Researcher: A binder for this site on bacterial small ribosomal subunit protein uS3 has to cover exposed aromatic and aliphatic side chains while accommodating the acidic and basic groups among them.

The target is: MGQKVDPRGLRLGITRAWDSNWYADKKEYVKYFHEDVQIKEFIKKNYFHTGISKVRIERTSPSQVVVHIHTGKAGLIIGRKGAEIDALRAKLEKLTGKKVTVKVQEIKDLNGDAVLVAESIAAQIEKRIAYKKAMTQAISRSMKSPEVKGIKVMISGRLNGAEIARSEWAVEGKVPLHTLRADIDYAVATAHTTYGALGIKVWIFHGEVLPSKKEGGEA

The starting design, a 66-residue minibinder, is: QLDLNLTDDQILIGMDYFERIRNSSPEEGDRIYEEFLRRMEREIGDDTYEEKVMLFLQHMKEDYGQ

A model of the two together, with the target as the first chain:
């Protein structure tokens, strides 16, 4: 802890004892939320080419942040002898004004990751593969993964160069979008075509996060 | 990825709903989630509200959930 801190200010309503200082806790949380978004957008913008699946942010103190990057190509983020990851850390420290540690994890199952599936579809469309073929092949490959219980893909825009934009979607398995307890991996990607941009949305259901969620009151 | 630029009030609303959902039974949680969707439809005022709610909850589960 690098500052004099009211102990209640670090507990963002996680406990039921929301006291008279709840507003102070909310302001600190909002500040962290905006910083999280800033960090995530910076990494995704600058390292898109590596296939950034997820950026998880762990705050060990008000002045120290650990950034966990999940990527399809960890070697590109680390760089030769760590030169690239050291440069990234320095840029993030400049961006946040905090001490930053960067950790990188390589994604093993690319077909079970919504971001990587969405970006793969976008890349295929940009290489002029028919959007419906890209969609159906992605669903087929994803459903072969044991980690995937369901997948939904939606592609929107001027499909096949049509004058009027529309959306088409396909689903296989279960994608229970109505419950927070479903472990749904969601992602968006953009395919830039000569007729404009197409939006690609992917939902992958991995199963429920909590053990055997059959009865109420377990929360 | 979708832009998660929410106003401070929208973030605070989302926090309150996330806490209520985490502390609920499955049936109550689904009801609270639908209430959250309707609230954010009003607060955001365009058709991106559902995606922003989904992205917000995903962010909360990844970085602040247990």
């Amino acid at each position: 802890m690098g500052q004099k801190v009211d102990p209640r200010g670090l507990r963002l309503g996680i406990t039921r004892a929301w006291d008279s200082n709840w507003y102070a806790d909310k302001k600190e949380y909002v500040k962290y939320f905006h910083e999280d978004v800033q960090i995530k957008e910076f990494i995704k913008k600058n390292y898109f080419h590596t296939g950034i699946s997820k950026v998880r942010i762990e705050r060990t103190s008000p002045s120290q942040v650990v950034v966990h990057i999940h990527t399809g190509k960890a070697g590109l983020i680390i760089g030769r002898k760590g030169a690239e990851i050291d440069a990234l850390r320095a840029k993030l420290e400049k961006l946040t004004g905090k001490k930053v540690t960067v950790k990188v994890q390589e994604i093993k199952d690319l077909n079970g990751d919504a971001v990587l599936v969405a970006e793969s579809i976008a890349a295929q469309i940009e290489k002029r593969i028919a959007y419906k073929k890209a969609m159906t092949q992605a669903i087929s490959r994803s459903m072969k993964s044991p980690e995937v219980k369901g997948i939904k893909v939606m592609i929107s825009g001027r499909l096949n160069g049509a004058e009027i934009a529309r959306s088409e979607w396909a689903v296989e398995g279960k994608v229970p979008l109505h419950t927070l307890r479903a472990d749904i991996d969601y992602a968006v990607a953009t395919a830039h075509t000569t007729y404009g941009a197409l939006g690609i949305k992917v939902w992958i259901f991995h199963g429920e996060v909590l053990p055997s969620k059959k009865e109420g009151g377990e929360a | 990825q979708l832009d998660l630029n929410l106003t401070d009030d929208q973030i605070l609303i989302g926090m309150d709903y996330f806490e209520r959902i985490r502390n609920s039974s499955p049936e109550e949680g689904d009801r609270i989630y639908e209430e959250f969707l309707r609230r954010m439809e009003r607060e955001i005022g365009d058709d991106t509200y559902e995606e922003k709610v989904m992205l917000f909850l995903q962010h909360m589960k990844e970085d602040y959930g247990q």

How are its variants compared?

Modeller: Each candidate is compared with the parent, the best design so far. Structures and outcomes alike are computed rather than measured, with binding changes reflecting how a structure prediction model rates each interface.

Researcher: What does Q58->N do in the binder's third helix?

Modeller: It is predicted to diminish binding sharply. Q58 only grazes target I184, D185 and Y186, and with the shorter amide the binder cannot be placed reliably. Such light contacts do not explain so large a loss.

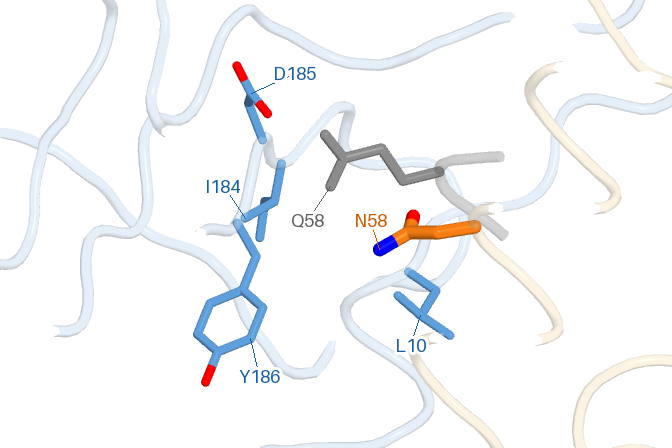
Q58->N near target I184, D185 and Y186, with the old side chain gray, the new one orange and target residues blue. Throughout, dashed lines are the polar contacts of just the one model drawn; only those that persist from model to model count as bonds in the text.

Researcher: And F56->A, in the same helix?

Modeller: This is expected to reduce affinity greatly. F56 rests against target F33, and the alanine candidate has no dependable bound arrangement. A methyl group probably cannot replace the contact between two rings.

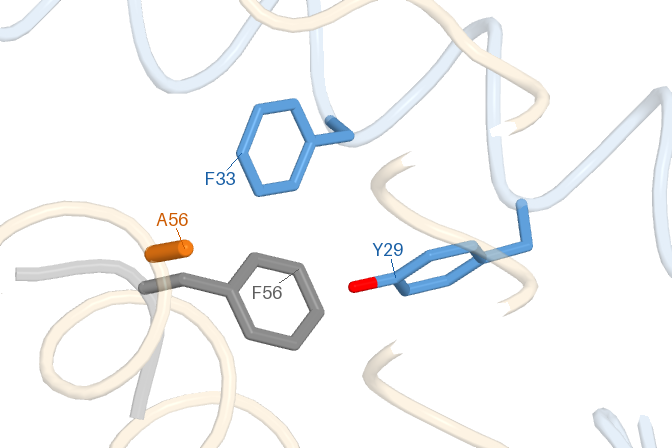
F56->A laid onto the parent's pose, beside target Y29 and F33.

Researcher: What about I11->W in the first helix?

Modeller: It is predicted to diminish binding severely. I11 nestles against target V30, F33 and H34, whereas tryptophan leaves the docking uncertain. Its double ring may be too bulky for that space.

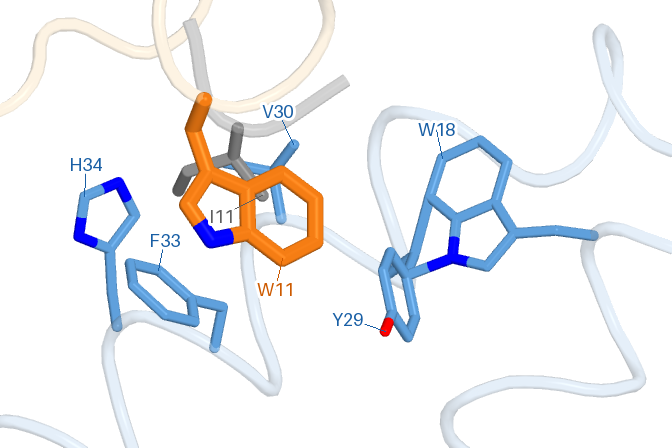
I11->W with target W18, Y29, V30, F33 and H34.

Researcher: How does D63->N, late in the third helix, fare?

Modeller: It is predicted to boost binding, and this candidate becomes the parent. D63 forms a salt bridge with target K40 but also sits near the negative target D36. Neutral asparagine gives up the bridge and keeps a hydrogen bond to the backbone of target I57. The binder shifts, and its E51 loses a hydrogen bond to target Y186. Relief of charge repulsion plausibly outweighs both losses.

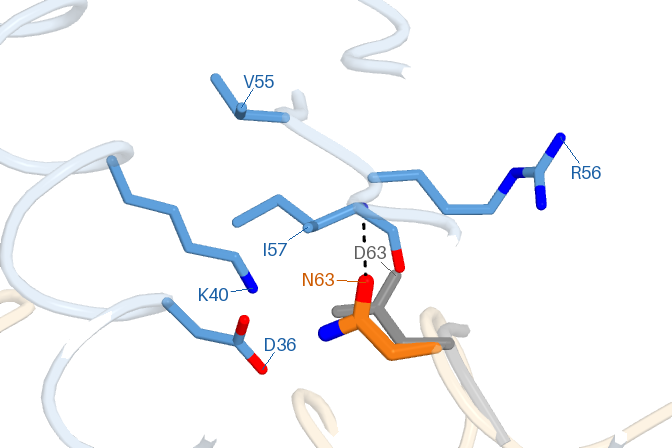
D63->N among target D36, K40 and I57.

Researcher: What follows from F56->Y?

Modeller: Tyrosine is expected to reduce affinity. The parent's phenylalanine meets target F33, but this candidate has no trustworthy placement. The added hydroxyl may be hard to accommodate in a nonpolar contact.

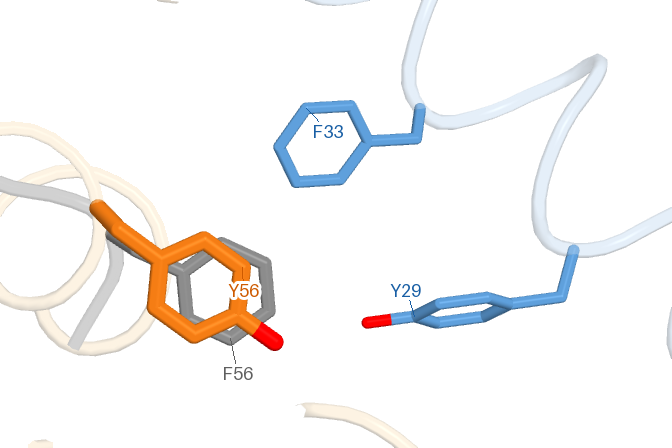
F56->Y beside target Y29 and F33.

Researcher: Suppose S25->E, in a loop, comes with H59->E in the third helix?

Modeller: Together they are predicted to diminish binding. In the parent, S25 brushes target R181, while H59 lies against target F33 and D36 and hydrogen bonds to target D36 and K40. The new complex is too uncertain to describe, and neither mutation can be blamed separately.

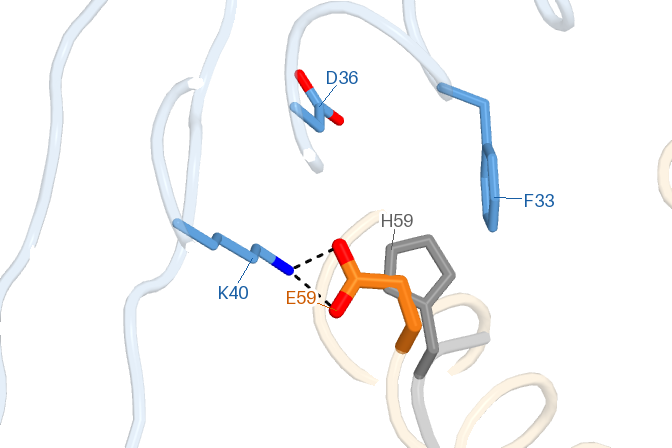
H59->E with target F33, D36 and K40.

Researcher: What does E34->Y do in the second helix?

Modeller: It is expected to enhance affinity, so Y34 joins N63 in the parent. The glutamate has no lasting target contact, whereas tyrosine leans on target H178 and hydrogen bonds to both its side chain and backbone. The binder repositions, bringing its D30 against target T179. A ring tipped with a hydroxyl seems suited to this loop, offering both surface and a polar partner.

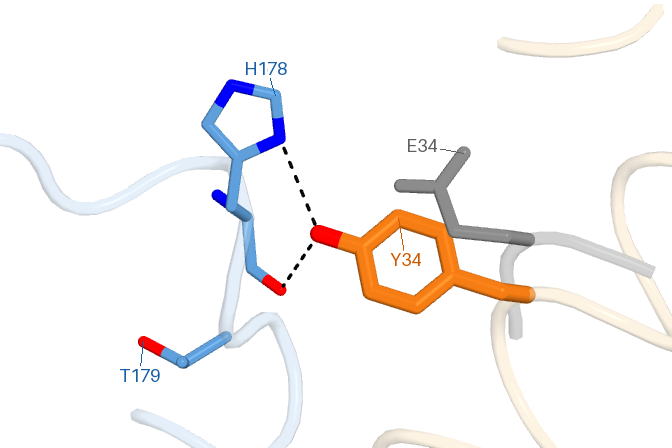
E34->Y beside target H178 and T179.

Researcher: And L55->R in the third helix?

Modeller: That mutation is predicted to diminish binding. Both side chains contact target Y186, but binder M15 loses its contact with target F33. Compact, nonpolar leucine may cover the tyrosine better than flexible, charged arginine does.

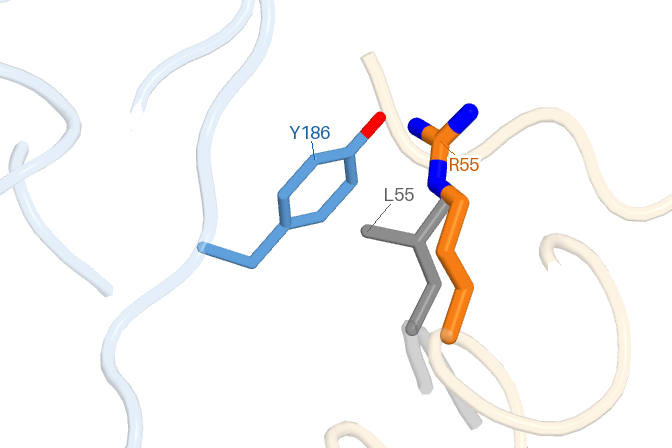
L55->R beside target Y186.

Researcher: What happens with D8->S, early in the first helix?

Modeller: Predicted binding is essentially unchanged, and the parent stays. Serine preserves the hydrogen bond to target H34 but drops the contact with target V30. Elsewhere, binder M60 meets target F33 and binder D30 leaves target T179. The negative charge at position 8 appears dispensable.

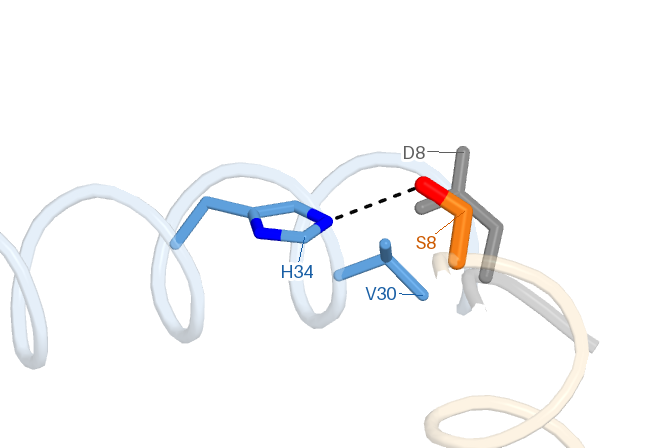
D8->S with target V30 and H34.

Researcher: How about L6->M, in the opening loop, with F56->G?

Modeller: The pair is expected to reduce affinity drastically. L6 only skims target F33 and H34, F56 sits against that same F33, and the candidate lacks a credible docking. Glycine removes the ring and tends to destabilize helices, which could explain the loss, though methionine's share is unknown.

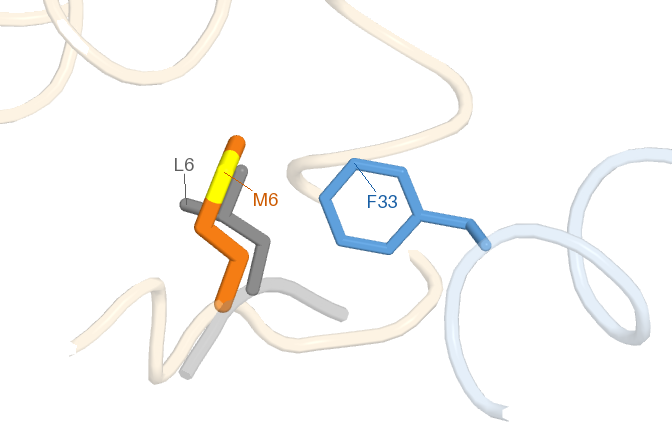
L6->M near target F33.

Researcher: What does H59->E do alone?

Modeller: It is predicted to diminish binding steeply. Histidine contacts target F33, D36 and K40, hydrogen bonding to the lysine. Glutamate keeps only the lysine, now through a salt bridge. That bridge apparently cannot repay losing the ring's contacts and bringing an acid near target D36.

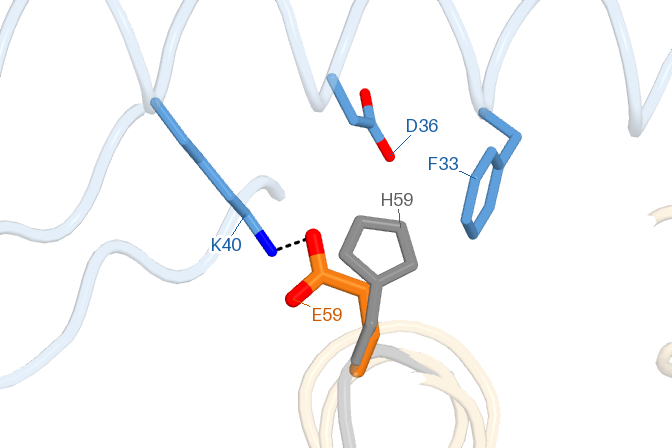
H59->E among target F33, D36 and K40.

Researcher: And H59->F?

Modeller: Phenylalanine is expected to reduce affinity. It retains contact with target F33, D36 and K40, but the hydrogen bond disappears and the binder moves. This suggests that histidine's polar nitrogens matter along with its flat shape.

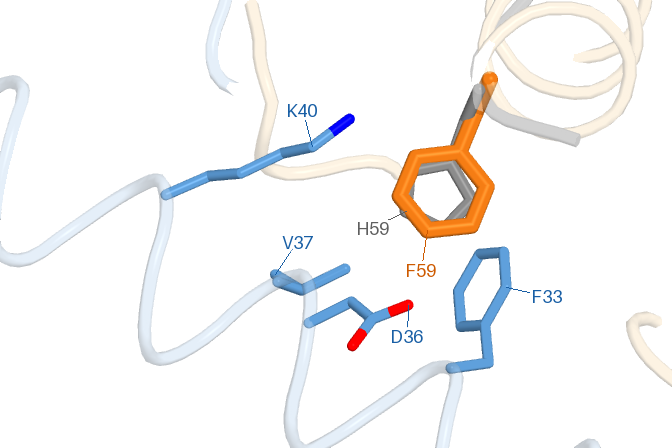
H59->F with target F33, D36, V37 and K40.

Researcher: What if H59->D is paired with E62->D, a helical turn away?

Modeller: This candidate is predicted to diminish binding. D59 trades histidine's contacts for a salt bridge to target K40, while position 62 loses its own bridge to that lysine and stays against target K54. In the shifted complex, binder K61 pairs with target D183 and binder D30 leaves target T179. The new ion pairs seem insufficient compensation.

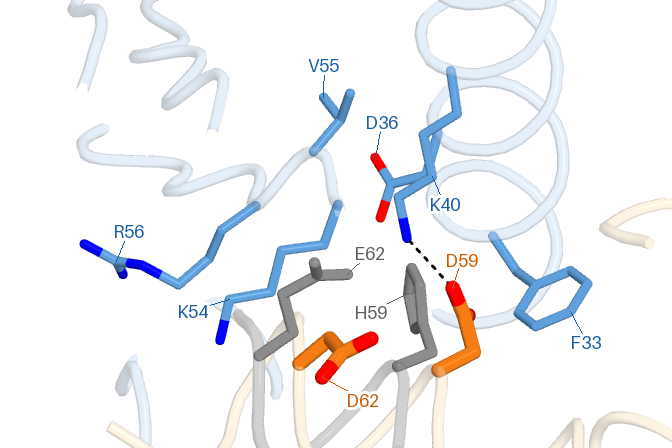
H59->D and E62->D with target F33, D36, K40 and K54.

Researcher: How does E62->D fare by itself?

Modeller: Expected affinity stays about level, so the parent keeps E62. The shorter acid still touches target K54, while the bridge to target K40 goes and the binder shifts. That bridge seems to matter little, pointing to H59->D as the likelier cause of the preceding loss.

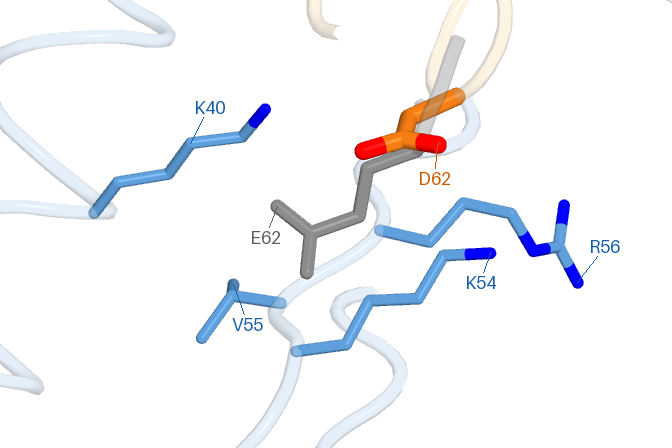
E62->D near target K40 and K54.

Researcher: What about L6->T together with D30->Q in the second helix?

Modeller: They are expected to reduce affinity greatly. Threonine keeps a faint touch on target H34 but loses leucine's on target F33. Position 30 exchanges contact with target T179 for target L180 and gains hydrogen bonds to the backbone of target H178 and L180, as the binder moves. These contacts do not explain the loss, and neither mutation is isolated.

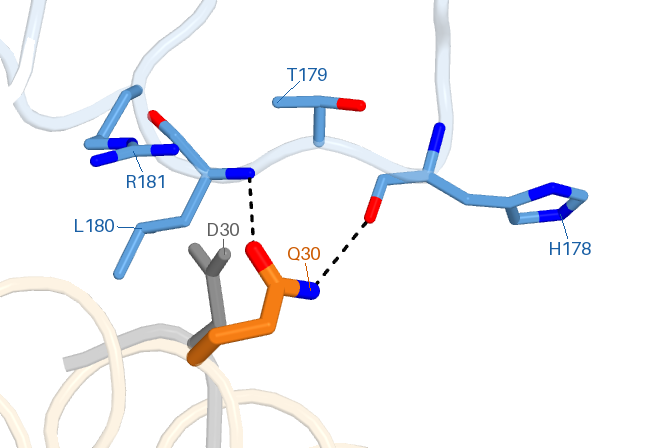
D30->Q beside target H178, T179, L180 and R181.

Researcher: And I11->V with E51->T in the third helix?

Modeller: The combination is predicted to boost binding strongly, and both enter the parent. Valine holds target V30 and F33 while releasing target H34, and position 51 moves from target Y186 to V188. Binder L4, L6 and L12 gain contacts with target V37, F33 and W22 respectively, although binder D30 leaves target T179. Smaller side chains may let the nonpolar surfaces settle closer, but the credit belongs to the pair.

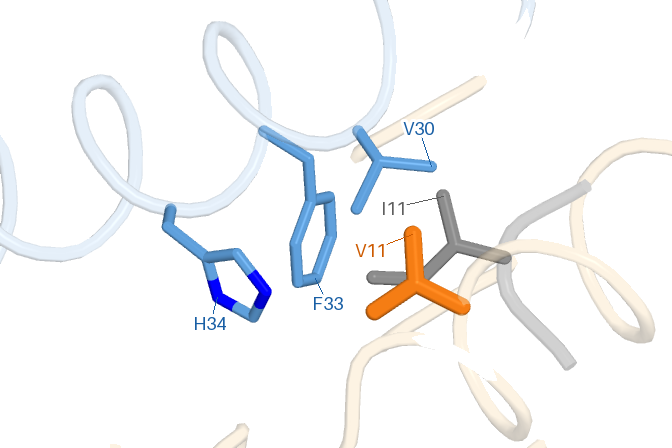
I11->V with target V30, F33 and H34.

Researcher: What does M15->F do in the first helix?

Modeller: It leaves predicted binding much the same, and M15 stays. Either residue contacts target W18, W22, Y29, V30 and F33. Binder R22 swaps its salt bridge with target D19 for contact with target W18, binder E19 no longer crowds that aspartate, and binder D30 moves from target H178 to hydrogen bond with target T179. The patch appears to accept either large nonpolar side chain.

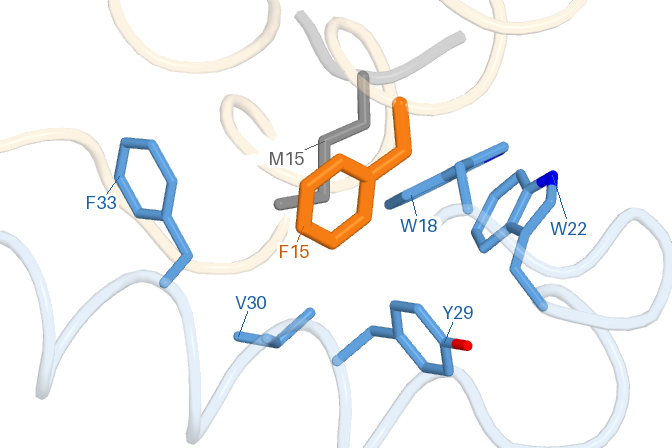
M15->F among target W18, W22, Y29, V30 and F33.

Researcher: And V11->F?

Modeller: It is expected to reduce affinity sharply. The ring adds target Y29 to valine's contacts with target V30 and F33, but the binder shifts. Its L12 loses target W22, and its M15 loses target V30 and F33. As with tryptophan, bulk here probably prevents a close fit.

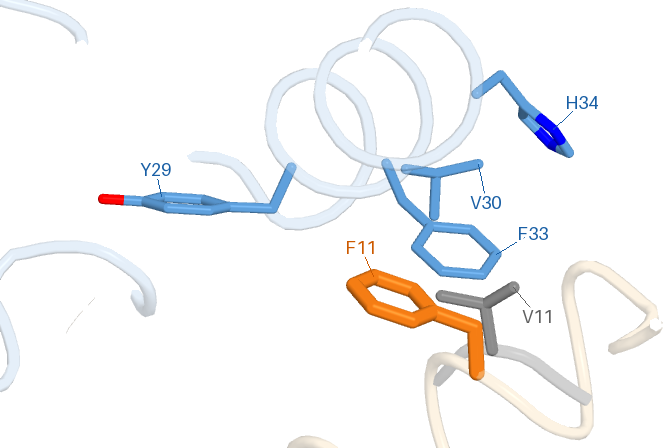
V11->F with target Y29, V30, F33 and H34.

Researcher: Which design stands best overall?

Modeller: The one carrying I11->V, E34->Y, E51->T and D63->N. Together these are predicted to boost binding greatly over the start, with a confidently modelled interface.

Its sequence is: QLDLNLTDDQVLIGMDYFERIRNSSPEEGDRIYYEFLRRMEREIGDDTYETKVMLFLQHMKENYGQ

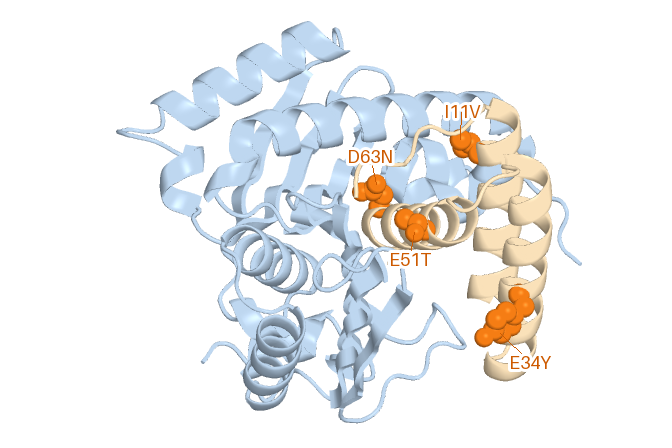
The whole final complex, with the target pale blue, the binder pale orange and side chains that differ from the start as orange spheres.

Researcher: What does this target want from a binder?

Modeller: The predictions favor broad nonpolar coverage of target W18, W22, Y29, V30 and F33, supplied by binder V11, L12, M15 and F56, with L4, L6, M60 and Y64 around them. Position 11 suits a compact branched side chain, position 15 takes methionine or phenylalanine, and position 56 prefers phenylalanine to the replacements tried. Along the target strand bearing Y186 and V188, they favor keeping binder L55 and Q58, with T51 supported only alongside V11.

Polar parts of the site appear to want hydrogen bonding without added negative charge: histidine at 59 against target D36 and K40, asparagine at 63 by the backbone of target I57, and tyrosine at 34 against target H178. Positions 8 and 62 tolerate the smaller polar residues tried. The predictions disfavor large rings at 11, arginine at 55, shrinking or hydroxylating the side chain at 56, and replacing histidine at 59 with phenylalanine or an acid, even when that acid gains a salt bridge.